Researcher: The target is a NUDIX domain-containing protein from Macrococcus: MIWNGVSAIVIKNSKLLIVKSKSENKWSIPTGGIEAGESKEEALVREVHEETGYKVNIIRHVKQMKKKVKEYDVTVDYFYCNIIGGQLEIIDPDNEIAQVKWIEKDEYNKLNWLYPEDKEMIFNYL

The starting antibody Fv, numbered sequentially along each chain, is: VH: QVQLVQSGAEVKKPGASVKVSCKAFGYRFTVLFIHWVRQAPGQGLEWVGWINPYDGETRYAQKFQGRVTMTRDTSISTAYMELSRLRSDDTAVYYCARSMSVFIGAFASWGQGTMVTVSS VL: DIQMTQSPSSVSASVGDRVTIACQASQYVDYFLNWYQQRPGKAPQLLIYKTSDLASGVPSRFSGSGSGTDFTLTINSLQPEDFATYYCQQDLSTPLTFGGGTKLEIK

Here is the predicted structure of the unmutated complex.
Amino acid sequence: MIWNGVSAIVIKNSKLLIVKSKSENKWSIPTGGIEAGESKEEALVREVHEETGYKVNIIRHVKQMKKKVKEYDVTVDYFYCNIIGGQLEIIDPDNEIAQVKWIEKDEYNKLNWLYPEDKEMIFNYL
Amino acid sequence: QVQLVQSGAEVKKPGASVKVSCKAFGYRFTVLFIHWVRQAPGQGLEWVGWINPYDGETRYAQKFQGRVTMTRDTSISTAYMELSRLRSDDTAVYYCARSMSVFIGAFASWGQGTMVTVSS
Amino acid sequence: DIQMTQSPSSVSASVGDRVTIACQASQYVDYFLNWYQQRPGKAPQLLIYKTSDLASGVPSRFSGSGSGTDFTLTINSLQPEDFATYYCQQDLSTPLTFGGGTKLEIK
Repeated sequence: MIWNGVSAIVIKNSKLLIVKSKSENKWSIPTGGIEAGESKEEALVREVHEETGYKVNIIRHVKQMKKKVKEYDVTVDYFYCNIIGGQLEIIDPDNEIAQVKWIEKDEYNKLNWLYPEDKEMIFNYL
Repeated sequence: QVQLVQSGAEVKKPGASVKVSCKAFGYRFTVLFIHWVRQAPGQGLEWVGWINPYDGETRYAQKFQGRVTMTRDTSISTAYMELSRLRSDDTAVYYCARSMSVFIGAFASWGQGTMVTVSS
Repeated sequence: DIQMTQSPSSVSASVGDRVTIACQASQYVDYFLNWYQQRPGKAPQLLIYKTSDLASGVPSRFSGSGSGTDFTLTINSLQPEDFATYYCQQDLSTPLTFGGGTKLEIK
């Protein structure tokens, strides 16, 4: 089975934009699946808006990660983004986001992360 | 709140078919698989299959292959399971369930169950 | 297909007791092992996922442990509401499969 996703690294005023999952009660950067007929870039902007209320533009593609999870071939593309509008609002049509937060560097390693394998890479942007 | 609401109990004769519905509330219907699980009276749980509501892809347990069809209607957020050529040992409660997340196949949400009785 | 074997098939215990229920997979399932509670006449409810993570709203007296093929559900300080049947389930690969169940009866 194939799952393709996107993840957004959003920095403003030396703080990272993060979301907390309802299902696992753990933190991640805004992340979601690419829908049919959507580009990676369209999916990224949509996911950030749905999960956080913010509008972003993409500065650059950071990396692509590929892994196997059970029967899934997983591909995730990471993008570095700027805020260009919107305001904090959990729209959340998937009903999976409990909280949205901006965190500073000194708080980063104290949180319980949904994807610990991403911690070092994301930390480098703080 | 996530909720799955199933159609009502059915009584069928051997050789007939049954179609059970499962309407989803409280989340975007297309993002997570719907599973079907049955339980014969006094027995354990048996996985029937799943449907991906996004594209309609299905996978069935081998014992049901050729007799079960799972479909969905995304416009009304509803999944269906149809079982054909019914026999008395198909008598069971049929549950729909949703996986917890994309990669966790634990069933955090269950429908209330639909009793299907097959008798002559 | 991965077969799941639970033991015991039933157990009687008193309020306040510690109860353990074993689940064994016929093949390696890593940590993809889940536990459900089913009260009579009700749909199953998720207790534990990924071997040891408590589902939302589940009391801390429930715990899960194990890895690979051998797993345990533990109930510390049994309560009257814990009278139910318990099922393990693997979600590593399809067909998803359940243990045969363990019926917990309160003395």

Modeller: All the structures and binding effects we discuss are computed predictions, and none is an experimental measurement.

Researcher: What does heavy I104K, in CDR-H3, do?

Modeller: It is predicted to weaken binding. The isoleucine rests against target E24, so a lysine might seem a natural partner for that acid. However, the mutant has no reliably modelled pose to show why it loses. The starting design stays.

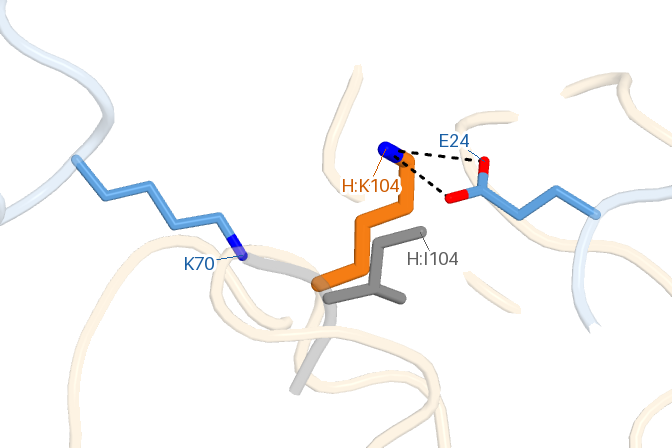
Heavy I104K is shown near target E24 and K70, with the old side chain gray, the new one orange and target residues blue. Only one of the repeated predictions is pictured each time, with dashes for its possible hydrogen bonds; a bond that most other predictions lack is treated as absent in the text.

Researcher: How about heavy V102L in CDR-H3 with light Y49T in the framework?

Modeller: Predicted binding is reduced, and neither mutation is kept. Heavy V102 originally grazes target W3 and Y72, while light Y49 brushes target S23 and E24. The new contacts are too uncertain to describe, so either the larger leucine or the lost aromatic ring could be responsible.

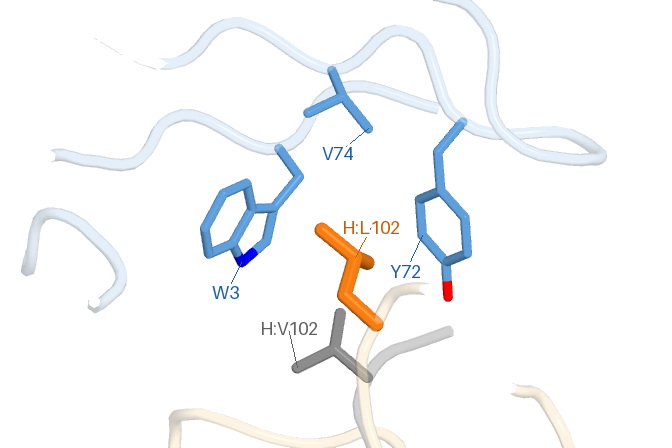
Heavy V102L is shown with target W3, Y72 and V74.

Researcher: And heavy M100L in CDR-H3 with light F32W in CDR-L1?

Modeller: This pair is predicted to strengthen binding greatly, giving the best design so far. Leucine lies against target S23, as methionine does. Tryptophan keeps phenylalanine's contact with target K70 and also reaches V69. Its broader ring plausibly buries more nonpolar surface, though this candidate cannot divide the credit between the mutations.

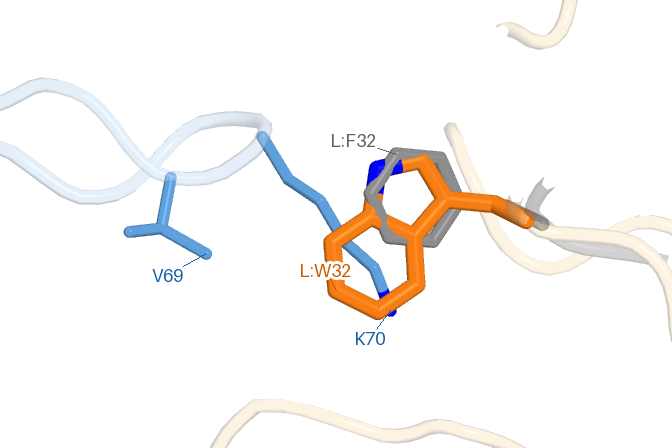
Light F32W is shown with target V69 and K70.

Researcher: From there, what happens with light W32Y plus light L92D in CDR-L3?

Modeller: Predicted binding is reduced, so both are dropped. Tyrosine still meets target K70 but no longer reaches V69. The aspartate, like the leucine it replaces, only skims target K70, so its charge brings no salt bridge in compensation.

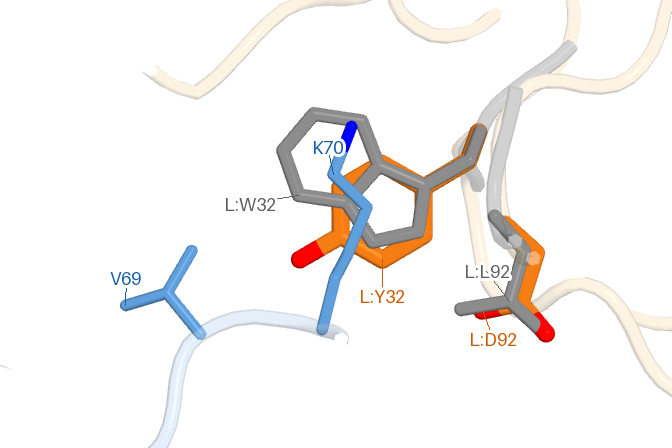
Light W32Y and L92D are shown with target V69 and K70.

Researcher: What about heavy G105Q in CDR-H3 with light D91R in CDR-L3?

Modeller: Together they are predicted to weaken binding sharply and are discarded. Beforehand, light D91 holds target K70 through a salt bridge and a backbone hydrogen bond, with heavy G105 just grazing that lysine. No dependable pose emerges afterward. Arginine could repel the lysine and glutamine could crowd it, but both ideas are inferences.

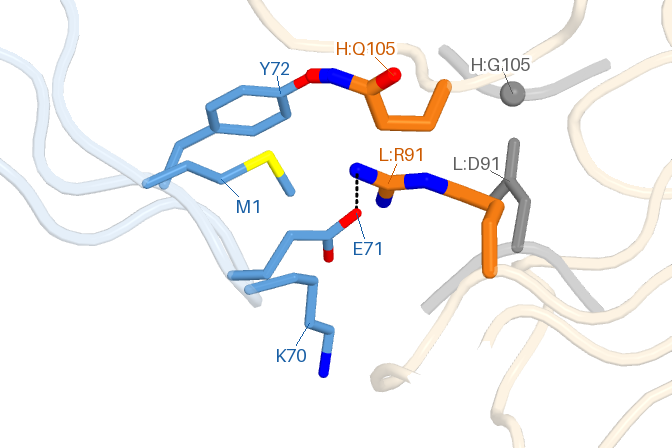
Heavy G105Q and light D91R are shown with target M1, K70, E71 and Y72.

Researcher: How does light W32Y fare alone?

Modeller: Predicted binding is reduced. The contact with target V69 again disappears while that with K70 remains, and a contact gained elsewhere, between heavy V31 and target D94, does not make up the difference. This isolates a preference for tryptophan over tyrosine, probably because it spans both target residues. Light W32 stays.

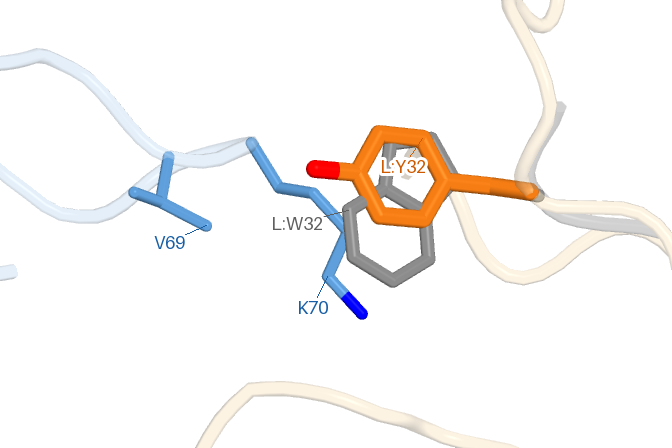
Light W32Y is shown with target V69 and K70.

Researcher: What comes of heavy L100Y with light S93D in CDR-L3?

Modeller: Predicted binding is greatly reduced, and the pair is set aside. Heavy L100 sits against target S23, and light S93 has only a glancing contact with target E71. The mutant cannot be placed with confidence. Tyrosine's bulk or an added acid near target E71 might be unfavorable, but the cause is unresolved.

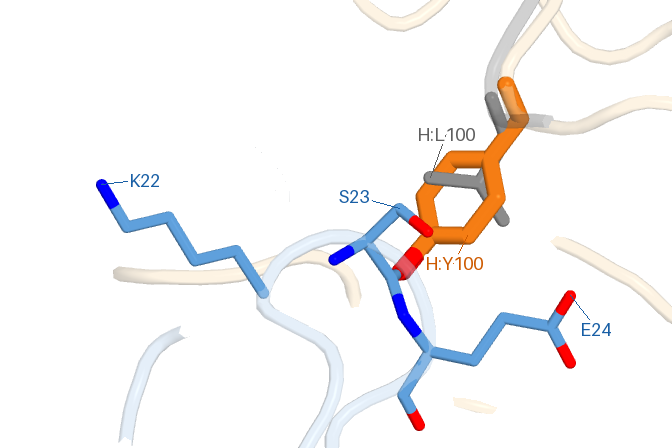
Heavy L100Y is shown with target K22, S23 and E24.

Researcher: And heavy G105D by itself?

Modeller: It is predicted to strengthen binding and joins the best design so far. Where glycine hardly meets target K70, aspartate forms a salt bridge with it. Heavy V31 also gains contact with target D94. The likely lesson is that this lysine can accept another short acidic partner alongside light D91.

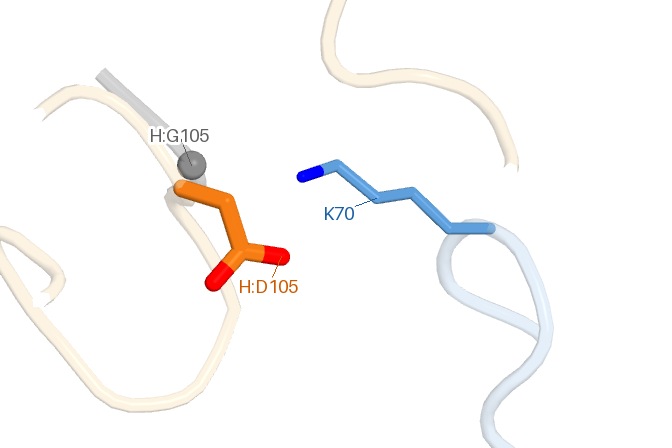
Heavy G105D is shown with target K70.

Researcher: What does the candidate with heavy I104N and light W32Q give?

Modeller: Reduced predicted binding, so neither carries forward. Asparagine only brushes target E24 and K70, whereas isoleucine rests against E24. Glutamine retains target K70 but gives up V69. Elsewhere, heavy F33 meets target Y72, heavy S101 hydrogen-bonds to target E24, and light D53 no longer sits close to that like charge. These gains apparently fail to offset the lost packing.

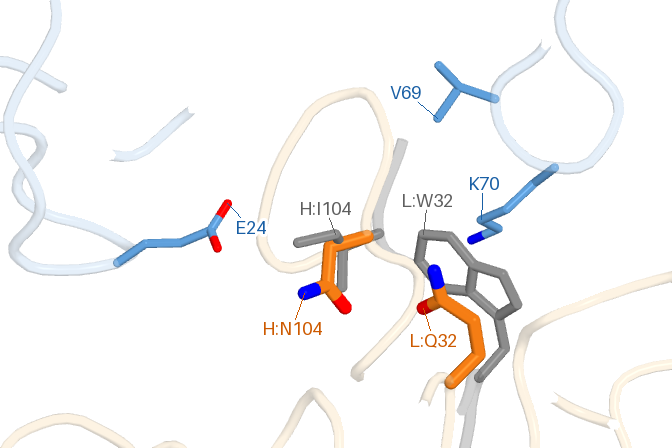
Light W32Q and heavy I104N are shown with target E24, V69 and K70.

Researcher: How about heavy L100E and F103Y, both in CDR-H3?

Modeller: They are predicted to weaken binding substantially and are not kept. Heavy F103 nestles among target W3, V69, Y72 and V74. Tyrosine loses W3 but preserves the rest, along with the backbone hydrogen bond to target K70. Glutamate still touches target S23. A hydroxyl may suit the nonpolar patch poorly, or the glutamate may be costly to shield from water without a positive partner.

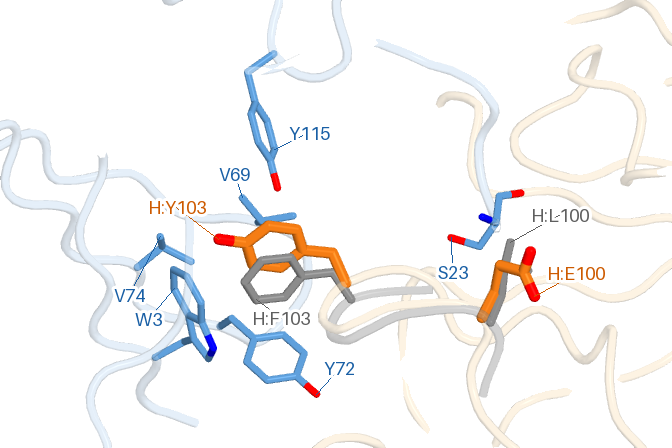
Heavy F103Y and L100E are shown with target W3, S23, V69, Y72 and V74.

Researcher: What about heavy V31S in CDR-H1 with heavy S101T in CDR-H3?

Modeller: Predicted binding is improved, making this the best design so far. Serine replaces valine's simple contact with target D94 with a hydrogen bond, a good match for a carboxylate. Threonine, with its extra methyl group, settles against target E24, where the old serine only skims S23 and E24. Either mutation or both could supply the gain.

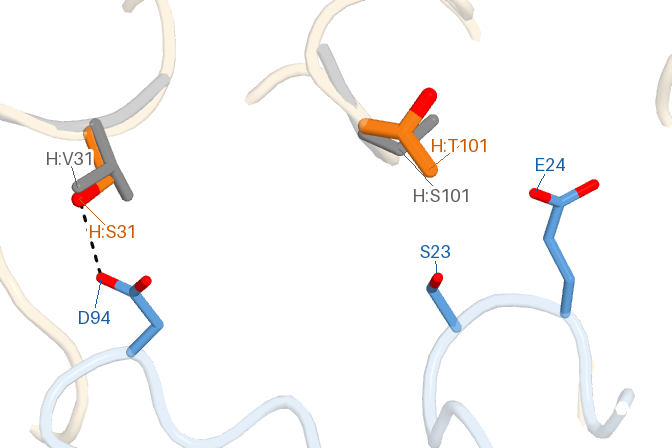
Heavy S101T and V31S are shown with target S23, E24 and D94.

Researcher: What follows from heavy R28K in CDR-H1 and light D53N in CDR-L2?

Modeller: The pair is predicted to weaken binding and is dropped. Arginine forms salt bridges with target E35, E50 and D94, despite the nearby positive R46. Lysine keeps only the bridge to E35 and also loses packing against target P93, though their backbone hydrogen bond survives. Light D53N removes a like charge near target E24 but trades a salt bridge with target K26 for a hydrogen bond. Lost charge pairing at either site could explain the result.

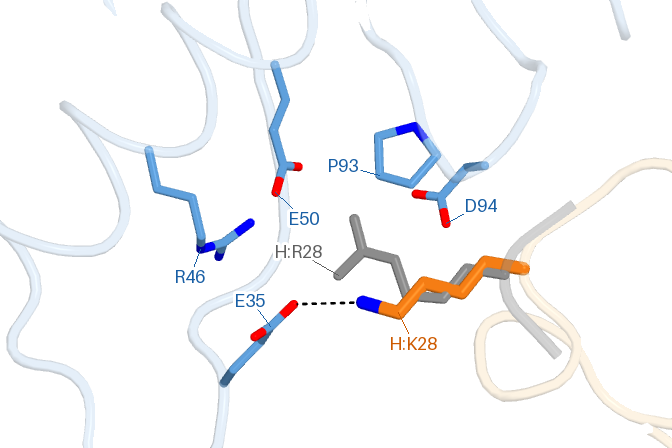
Heavy R28K is shown with target E35, R46, E50, P93 and D94.

Researcher: And heavy Y27L in CDR-H1 together with heavy L100Y?

Modeller: Predicted binding is reduced, so neither is adopted. Heavy Y27 lightly touches target P93, D94 and N95. Leucine grazes only P93, and neighboring heavy G26 loses its backbone hydrogen bond to target N95. Meanwhile, heavy Y100 stays against target S23 and adds a hydrogen bond to its backbone, and heavy F33 gains contact with target M1. Heavy Y27 may help position its loop, but its effect is not isolated.

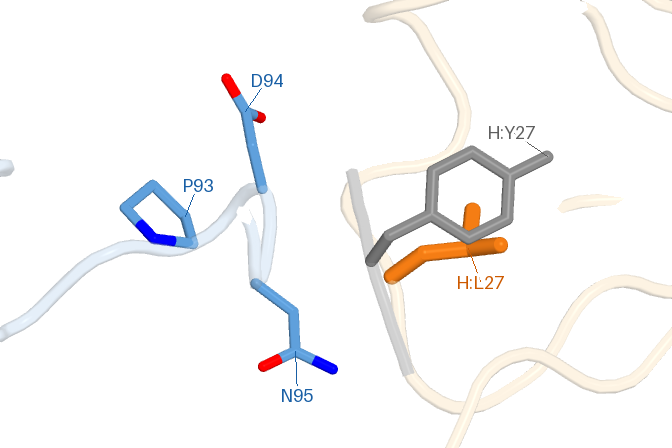
Heavy Y27L is shown with target P93, D94 and N95.

Researcher: How does heavy Y27R with light W32E compare?

Modeller: Predicted binding is much reduced, and both are discarded. Arginine only brushes target P93. Glutamate gains a salt bridge to target K70 but loses V69, while the bridges from heavy D105 to target K70 and from light K50 to target E24 vanish. A new backbone hydrogen bond between heavy L100 and target S23 does not rescue the candidate. The added acid may simply displace an existing partner of the target lysine.

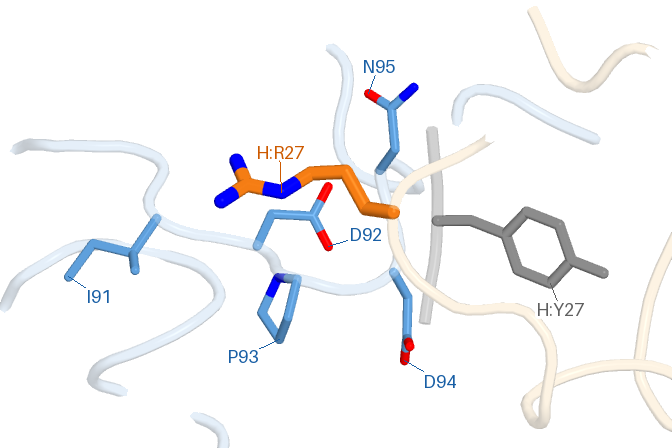
Heavy Y27R is shown with target I91, D92, P93, D94 and N95.

Researcher: What about light Y49F with light D53Y?

Modeller: These are predicted to weaken binding markedly, so the best design so far stands. Phenylalanine preserves the contact with target E24. The new tyrosine leans against target K26, losing aspartate's salt bridge there while removing its like charge near E24. The lost bridge is a plausible cause, although the missing hydroxyl at light position 49 may matter too.

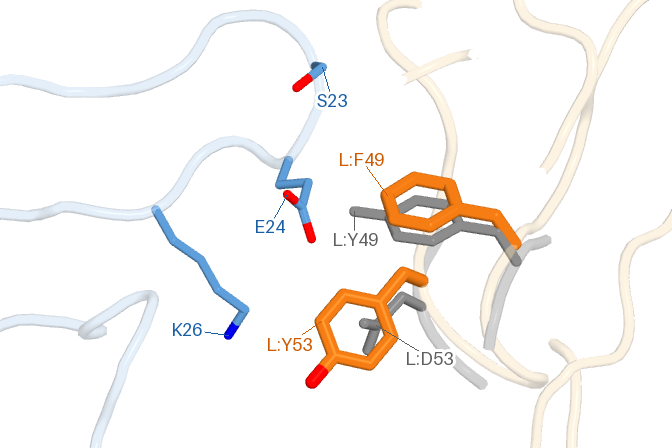
Light Y49F and D53Y are shown with target S23, E24 and K26.

Researcher: What does heavy R28Y do alone?

Modeller: It is predicted to weaken binding severely, so arginine stays. Tyrosine retains contact with target D94 but loses all of arginine's salt bridges and its contacts with target P93. The effects spread, as heavy Y54 lets go of target A36 and heavy V102 comes away from target W3. This suggests that arginine both complements the acidic patch and helps seat the antibody.

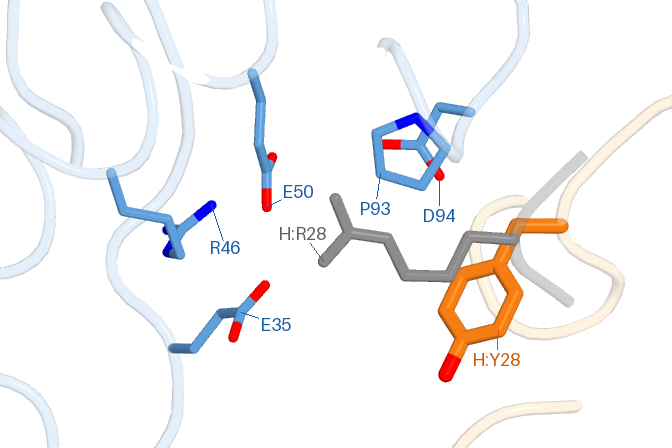
Heavy R28Y is shown with target E35, R46, E50, P93 and D94.

Researcher: And heavy T101S with heavy V102P?

Modeller: Predicted binding is greatly reduced, and neither is retained. In the best design so far, heavy T101 presses against target E24 and heavy V102 against target W3. Serine merely skims target S23 and E24, and proline only grazes target W3 and Y72. Looser packing probably contributes, and proline may also constrain the loop unfavorably.

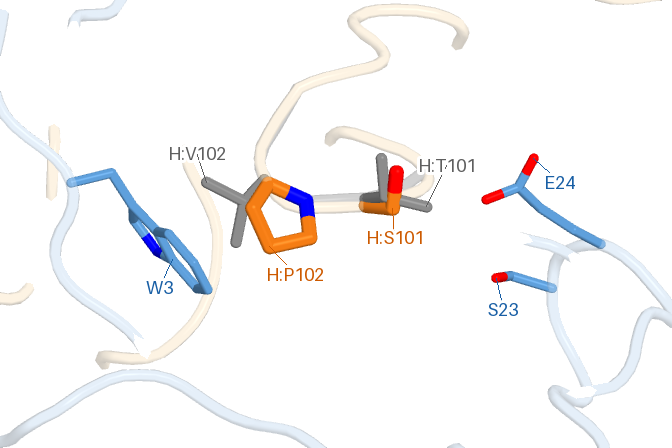
Heavy V102P and T101S are shown with target W3, S23 and E24.

Researcher: Which candidate ranks highest overall?

Modeller: The one carrying heavy V31S, M100L, S101T and G105D with light F32W. Its predicted binding is greatly improved over the start, and its interface is modelled with confidence.

Its sequence is: VH: QVQLVQSGAEVKKPGASVKVSCKAFGYRFTSLFIHWVRQAPGQGLEWVGWINPYDGETRYAQKFQGRVTMTRDTSISTAYMELSRLRSDDTAVYYCARSLTVFIDAFASWGQGTMVTVSS VL: DIQMTQSPSSVSASVGDRVTIACQASQYVDYWLNWYQQRPGKAPQLLIYKTSDLASGVPSRFSGSGSGTDFTLTINSLQPEDFATYYCQQDLSTPLTFGGGTKLEIK

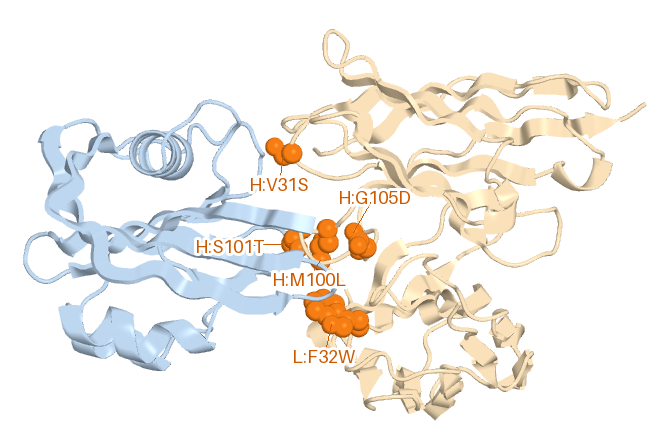
The whole final complex is shown with the target pale blue, the binder pale orange and the side chains that differ from the start as orange spheres.

Researcher: So what does this target want from a binder?

Modeller: The predictions favor aromatic packing surrounded by well-placed charges. Phenylalanine at heavy 103 fills the nonpolar patch of target W3, V69, Y72 and V74, with valine at heavy 102 beside it, and tryptophan at light 32 spans target V69 and K70. Aspartates at heavy 105 and light 91 pair with that lysine. The target's acidic E35, E50 and D94 favor arginine at heavy 28, with serine at heavy 31 offering D94 a hydrogen bond.

Along target S23 and E24, the favored design uses leucine, threonine and isoleucine at heavy 100, 101 and 104, plus tyrosine at light 49. Light K50 and D53 complement target E24 and K26, respectively.

The clearest things to avoid, judging from single mutations, are tyrosine at heavy 28 or light 32 and lysine at heavy 104. Paired mutations also argue, less directly, against removing the acids at light 53 and 91, replacing heavy Y27, adding a hydroxyl at heavy 103 or putting proline at heavy 102. An opposite charge nearby is not enough by itself: the predictions favor adding one where existing packing and salt bridges survive.